The target was the ribosome maturation factor RimM from Alphaproteobacteria: MYSKDFILVGSIVGLHGLRGYLKVKSFLENPKDIFKFDEYFINKLSFSSILLKFNKKSVFICELVGINSIEEAKKFVNNDIFIYKSSLPKIDKDETYLNDLISFNVELESGLYLGELVKFYDFGAGPIIGVKQGHKEKMLPFSDNFIINIDQDLRVITLSSNIKTLIN

The starting design was a 67-residue minibinder: ETLRELLRRHYSDEDTERILRALSDESELAARAIIQHGVGKGLTGEEFLEFPRRQRAQAGQMRYRRR

This is the structural model for those sequences.
């Protein structure tokens, strides 16, 4: 269910106990922020809240409202947890969520078209973009060192030609 | 070196196949980068299975500010 309208925020990885509690892993930078939303989508169903019961090492033990038995809860194990993209906090006008840049066209300042931005990665040194043209994907650093302009209206990212030394 | 050979140096046959299946939607370039990063962090086979999804969720929520 990864799409323009939904954001992946966590996953249900198991059952806990006899009351239909679930083991939840958060994918958010601050893990407990997963509990701050007012609508969640799990297994094609909507829930108004996910209730934290207690922490257990690397997972949260949670209740889904209305799910009160092991039989009911089993239906949600191995399902991802999504929110509406619009549920993300509003940010400053000079900021943008990187996720909002998916599908932008990426070009060099020379006019050379590199492809469409399809993915983001972070391996510890800042964001990297996956830029796809045809069957080929390039992985390029996404930093002020290389970004000339981001045009929201035209949906174009213009990169410095210096980035070519990193292509291939 | 194939992705399978790289994983086999660090993980069991079972975990290797599970990781390859979890990365099946990635390009070979991206899959290799993900594997090398996870090996470098010392992830177990099980931790590795959640890592690609966590990586995408966290990276996609990052913000960029023009300076």
């Amino acid at each position: 269910m990864y799409s323009k309208d939904f954001i992946l925020v966590g996953s249900i990885v198991g059952l806990h106990g006899l009351r239909g509690y679930l083991k939840v892993k958060s994918f958010l930078e601050n893990p407990k922020d997963i509990f701050k939303f007012d609508e969640y989508f799990i297994n094609k169903l909507s829930f108004s809240s996910i209730l934290l019961k207690f922490n257990k090492k690397s997972v949260f033990i949670c209740e889904l409202v209305g799910i009160n038995s092991i039989e009911e809860a089993k239906k949600f194990v191995n399902n991802d947890i999504f929110i509406y993209k619009s549920s993300l906090p509003k940010i400053d006008k000079d900021e943008t969520y990187l996720n909002d840049l998916i599908s932008f066209n990426v070009e060099l300042e020379s006019g050379l078209y590199l492809g469409e931005l399809v993915k983001f990665y972070d391996f510890g040194a800042g964001p990297i973009i996956g830029v796809k043209q045809g069957h080929k994907e390039k992985m390029l650093p996404f930093s002020d060192n290389f970004i000339i302009n981001i045009d929201q209206d035209l949906r174009v990212i213009t990169l410095s030609s210096n980035i070519k030394t990193l292509i291939n | 070196e194939t992705l399978r050979e790289l994983l086999r140096r660090h993980y069991s046959d079972e975990d290797t196949e599970r990781i390859l299946r979890a990365l099946s939607d990635e390009s070979e370039l991206a899959a290799r980068a993900i594997i090398q990063h996870g090996v470098g962090k010392g992830l177990t086979g099980e931790e590795f299975l959640e890592f690609p999804r966590r990586q995408r969720a966290q990276a996609g929520q990052m913000r960029y500010r023009r300076r």

The site spanned several RimM strands and loops. The binder's third helix lay against target Y121, F123 and M139, its fourth helix covered target L8, F27 and L28, and a short binder strand paired with the target backbone at T96, beside an acidic stretch. All structures and binding effects described here were computed, and none was measured. Each step mutated the reference, meaning the best binder so far, and was compared with it.

In step 1, the R53F variant was predicted to bind less strongly. Binder R53 had formed a salt bridge with target D80, hydrogen-bonded to S11 and rested on F27. Phenylalanine can make neither polar contact, a plausible cause, although the variant could not be placed reliably on the target.

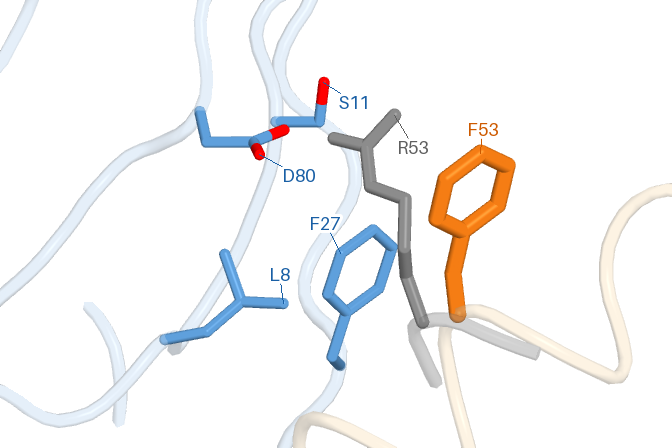
R53F near target L8, S11, F27 and D80, with the old side chain gray, the new one orange and target residues blue. Here and below, any dashes link polar atoms that lie close in one sampled model; the text follows the consensus of the predictions, so the two can differ.

Step 2, R63F, was best regarded as neutral for predicted binding. The ring kept arginine's packing against target I91 and Y97 and still touched E95 without the salt bridge, suggesting that the charge was dispensable. The reference stayed unchanged.

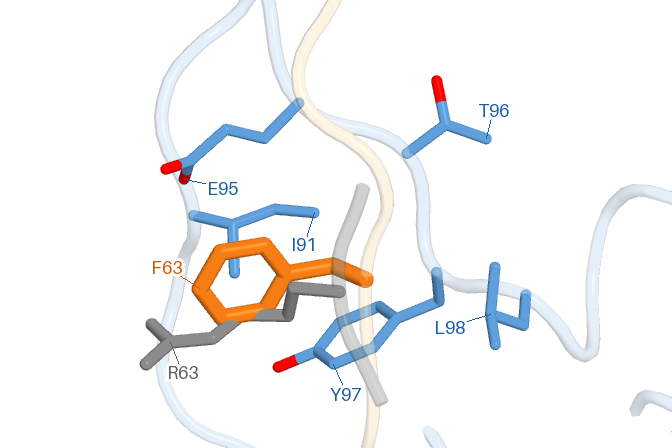
R63F near target I91, E95 and Y97.

In step 3, R54K was binding-neutral in the model and was not kept. Lysine lay against target F27 as arginine had, consistent with either long side chain covering the ring.

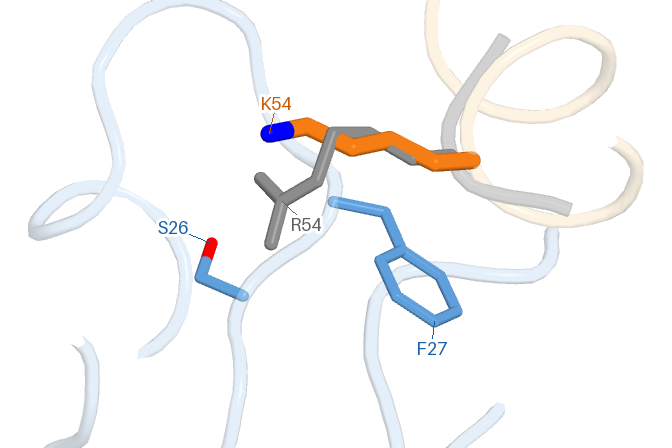
R54K near target S26 and F27.

For R53N/R63Y in step 4, the computed effect on binding was unfavorable. No dependable complex emerged. Asparagine could not reproduce the salt bridge from binder R53 to target D80, which echoed step 1, but the two mutations were not separated.

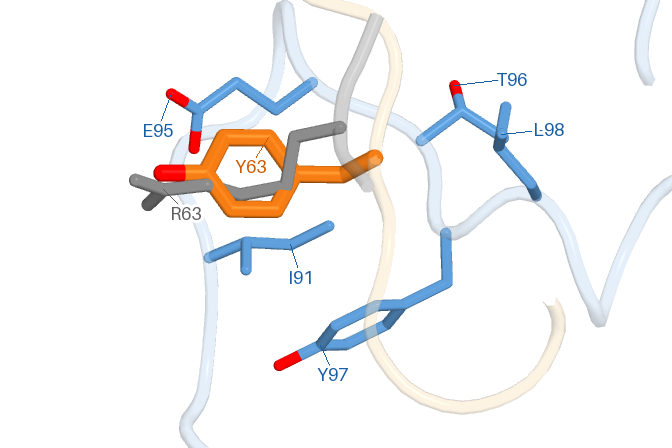
R63Y near target I91, E95 and Y97.

In step 5, the R54H variant showed essentially unchanged predicted binding and was set aside. Histidine also rested on target F27, so this contact appeared to accept quite different shapes.

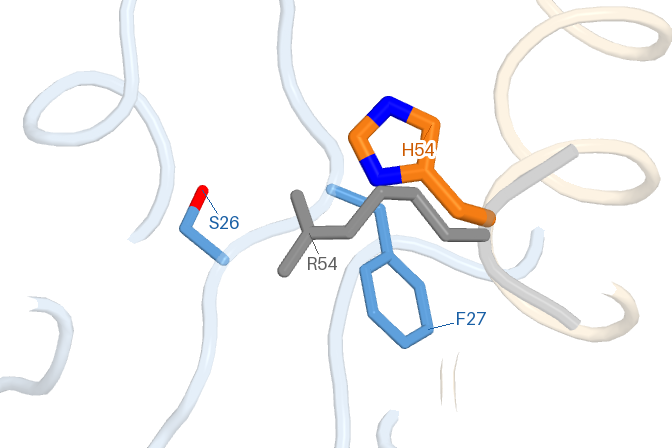
R54H near target S26 and F27.

The Y64L variant of step 6 was expected to bind about as strongly as the reference, which it did not replace. Leucine retained the backbone pairing with target T96 and the packing against F142, I147 and I150. It lost the hydrogen bond to target D144 but reached L98, suggesting that hydrophobic filling could suffice here.

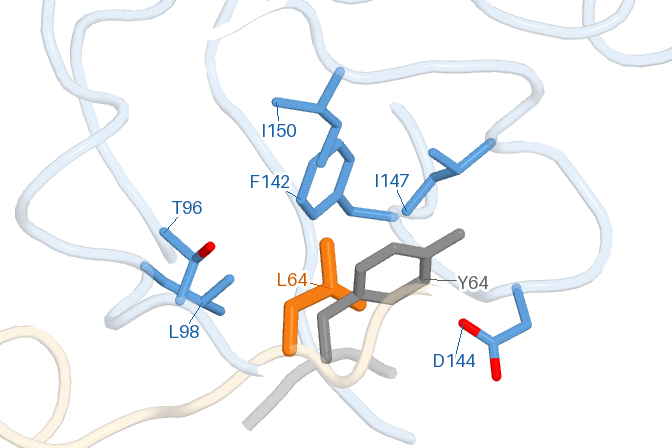
Y64L near target L98, F142, D144, I147 and I150.

Step 7, M62R, amounted to a large upgrade in predicted binding and became the reference. Methionine had lain against target L98, D122 and P127. Arginine gave up P127, kept the packing and backbone hydrogen bond with L98, and formed a salt bridge with D122. Giving that carboxylate a charged partner probably drove the gain. Binder A59 also gained a backbone hydrogen bond with target N99, and binder R56 reached target L8.

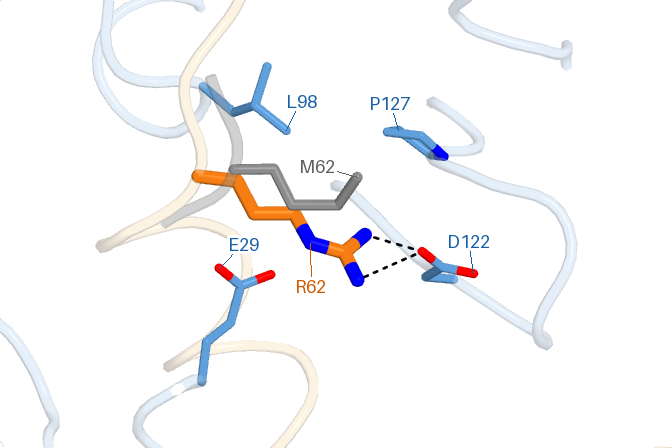
M62R near target E29, L98, D122 and P127.

In step 8, A30G/Q61Y was a gain for modelled binding, and both mutations were carried forward. Like glutamine, binder Y61 touched target L28 and hydrogen-bonded to the E29 backbone, but it added a bond to the F27 backbone. Binder A30 had packed against target Y121, whereas glycine only grazed Y121 and M139. The added bond offered one explanation, but neither mutation was tested alone.

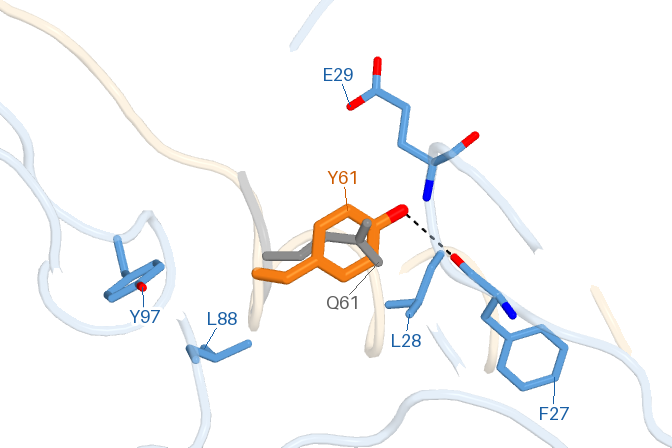
Q61Y near target F27, L28, E29 and L88.

For A33R in step 9, the prediction was no appreciable effect on binding, and alanine was retained. Arginine touched the same target residues, F123 and M139, and its charge found no partner on this hydrophobic patch.

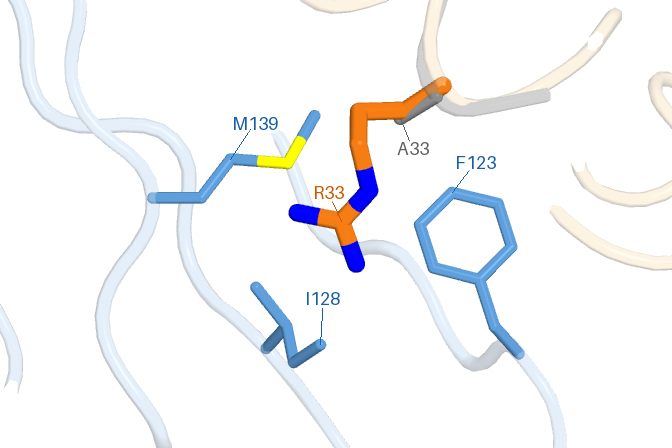
A33R near target F123, I128 and M139.

In step 10, the G60Y/R63V variant showed reduced binding in the model. Binder G60 had made only glancing contact, and tyrosine now packed against target I7 and N99. Valine at 63 still touched target E95 and Y97 but lost I91 and the salt bridge. Binder Y61 also lost its hydrogen bonds to the target backbone. Crowding at 60 or shorter reach at 63 could have been responsible.

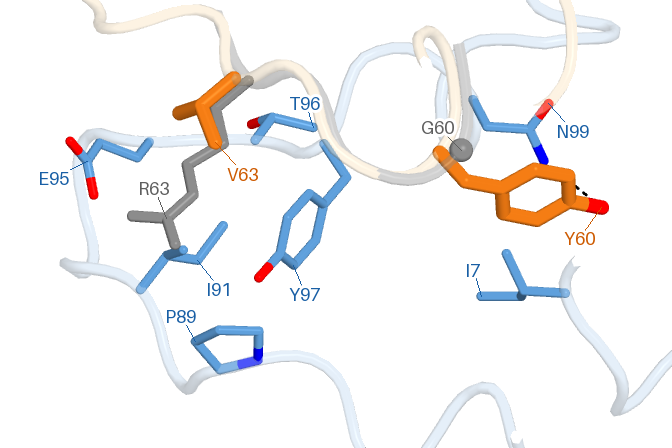
G60Y/R63V near target I7, I91, E95, Y97 and N99.

The Q55L variant of step 11 was predicted to bind far less strongly. Glutamine had packed against target Y121 and D122 and hydrogen-bonded to the D122 backbone, whereas leucine touched only F123. Binder Y61 again lost its bonds to the target backbone, suggesting that in this design the mutation disturbed how the helix sat.

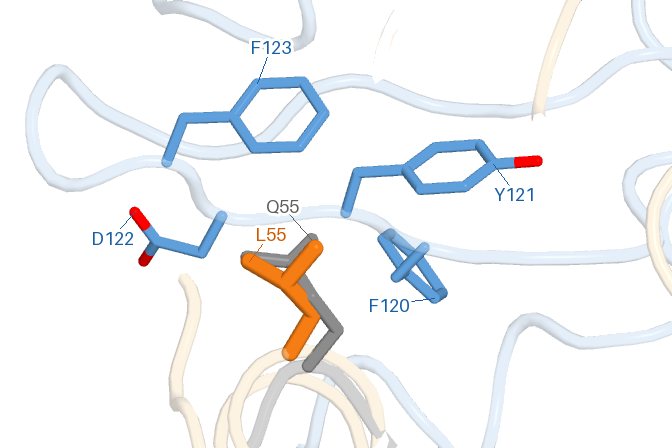
Q55L near target Y121, D122 and F123.

Step 12, I34W, represented a downgrade in computed binding. Tryptophan kept isoleucine's contact with target F123 and extended to Y121, but binder Q55 lost its own packing on that tyrosine. The bulky ring may have competed with its neighbor for the same surface.

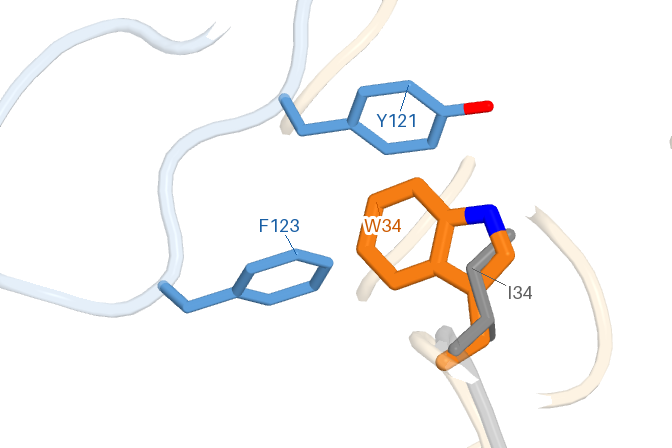
I34W near target Y121 and F123.

In step 13, E26Y was a predicted gain for binding and became the reference. Tyrosine gave up the salt bridge with target K119 but lay against both K119 and Y121. Neighboring binder D25 took over the salt bridge and added a hydrogen bond from its backbone to K119. The loop thus appeared to gain aromatic packing while keeping the lysine paired.

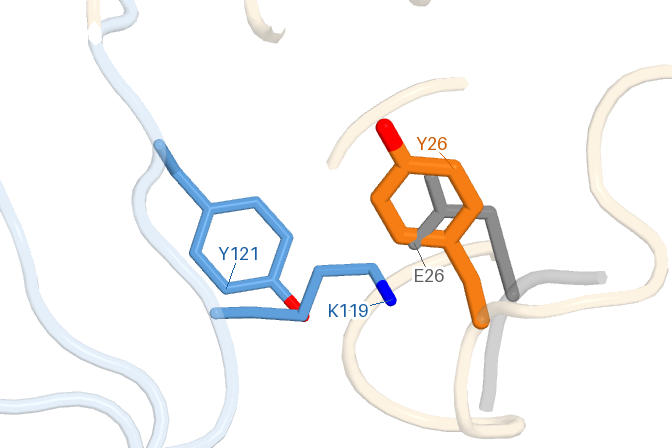
E26Y near target K119 and Y121.

For G30W/Y64L in step 14, the modelled effect on binding was strongly unfavorable. Where glycine had scarcely reached the target, tryptophan contacted a broad surface including K119, Y121, F123, E137 and M139. However, binder D25 lost its bonds to target K119, and binder Y26 lost target Y121. Leucine at 64 lost target D144 and I150. Since Y64L had been neutral in an earlier design, crowding at 30 seemed the likelier cause, though it was not isolated.

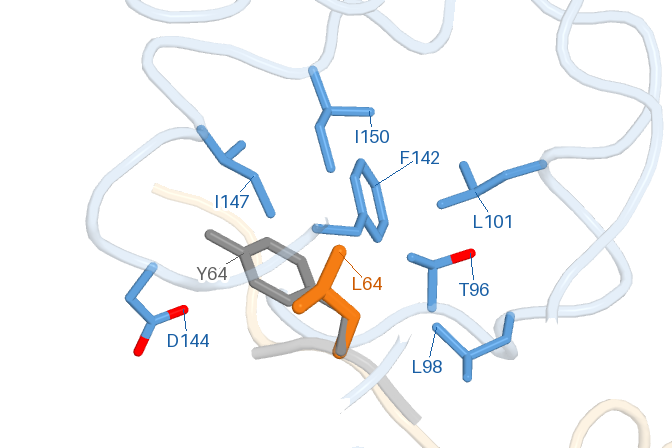
Y64L near target T96, F142, D144, I147 and I150.

In step 15, the Y26M/R54N variant showed greatly reduced predicted binding and gave no trustworthy arrangement on the target. In the reference, binder Y26 had covered target K119 and Y121, while binder R54 touched target F27 and by now hydrogen-bonded to the S26 backbone. Either set of contacts might have suffered.

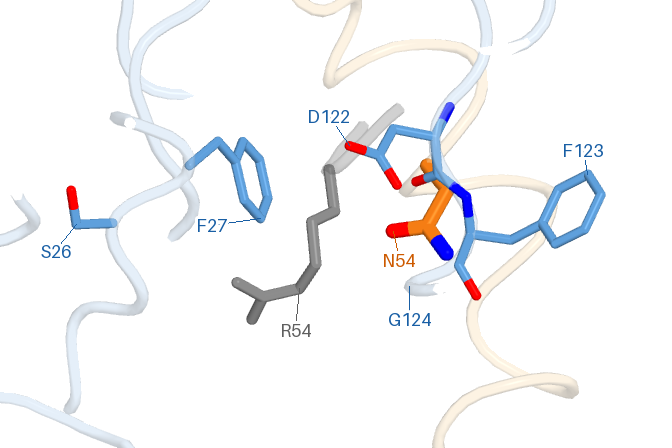
R54N near target S26 and F27.

The R53D/R54E variant of step 16 was expected to bind far less strongly. Its placement was too uncertain to assign contacts. The mutations removed both arginines from target F27 and put a negative charge where binder R53 had paired with target D80, so repulsion and lost packing were reasonable explanations.

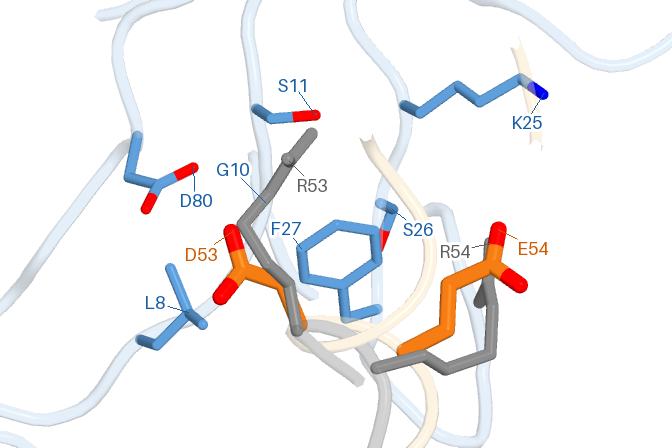
R53D/R54E laid onto the earlier design's pose, near target K25, S26, F27 and D80.

Step 17, I34M/Q55L, counted as an upgrade in predicted binding and became the reference. Methionine touched target Y121 and F123, as isoleucine by then did. Leucine lacked glutamine's hydrogen bond but, unlike in step 11, stayed against target Y121 and D122, and binder Y61 kept its bonds. The flexible methionine, or the Y26 acquired in between, may have let leucine settle there. The contacts alone did not explain the gain.

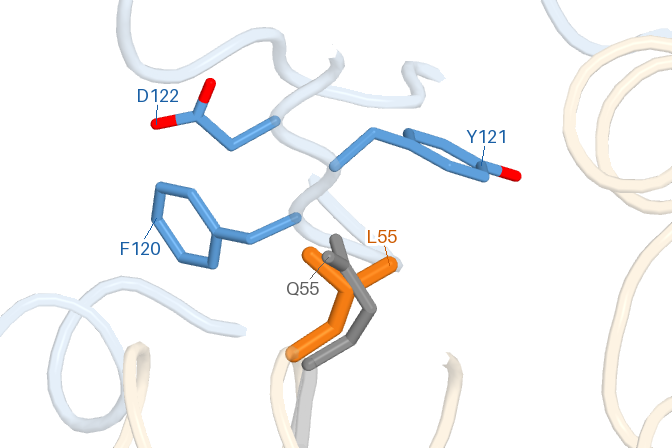
Q55L near target F120, Y121 and D122.

In step 18, A57V was a large loss for computed binding. Valine touched target L8 and F27 just as alanine had, but binder R56 lost target L8, binder Y61 lost its bond to the target F27 backbone, and binder L29 lost target K138. The branched side chain was probably too large for this close approach of the helix.

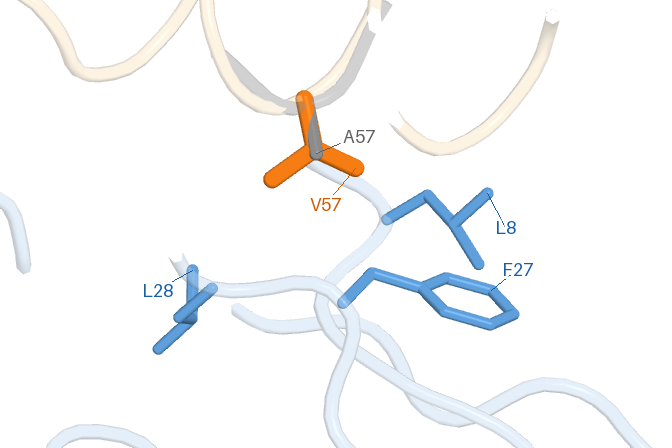
A57V near target L8, F27 and L28.

The best design was that of step 17, which carried E26Y/A30G/I34M/Q55L/Q61Y/M62R and was predicted to bind far better than the start: ETLRELLRRHYSDEDTERILRALSDYSELGARAMIQHGVGKGLTGEEFLEFPRRLRAQAGYRRYRRR

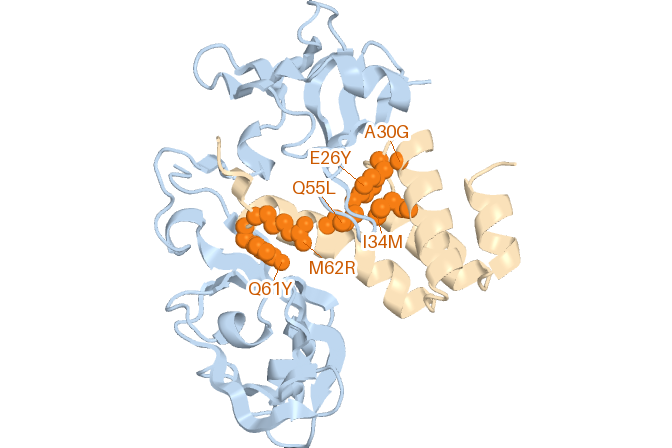
The final complex, with the target pale blue, the binder pale orange and side chains that differ from the start as orange spheres.

Overall, the predictions favored a binder that met RimM's acidic residues with arginine and covered its aromatic surfaces without crowding them. Arginine at binder position 62, facing target D122, gave the clearest gain, and every variant lacking R53, the partner of target D80, fared worse. Tyrosine was favored at binder position 26, against target K119 and Y121. Together with G30, it was also favored at 61, where it bonded to the target backbone. Binder M34 and L55 suited the surface from target Y121 to F123 as a pair, although L55 alone had been strongly disfavored in an earlier design.

Along the binder strand, the predictions accepted arginine or phenylalanine at 63, both reaching target I91 and Y97, and tyrosine or leucine at 64, against target F142 and I147. Binder position 33 tolerated arginine, and 54 tolerated lysine or histidine. The predictions argued against an acidic pair at binder positions 53 and 54, against tryptophan at 34 and especially against valine in place of alanine at 57. Large aromatics at 30 and 60 were also disfavored, though tested only alongside other mutations. At these tight positions, added bulk repeatedly coincided with lost contacts at neighboring binder residues.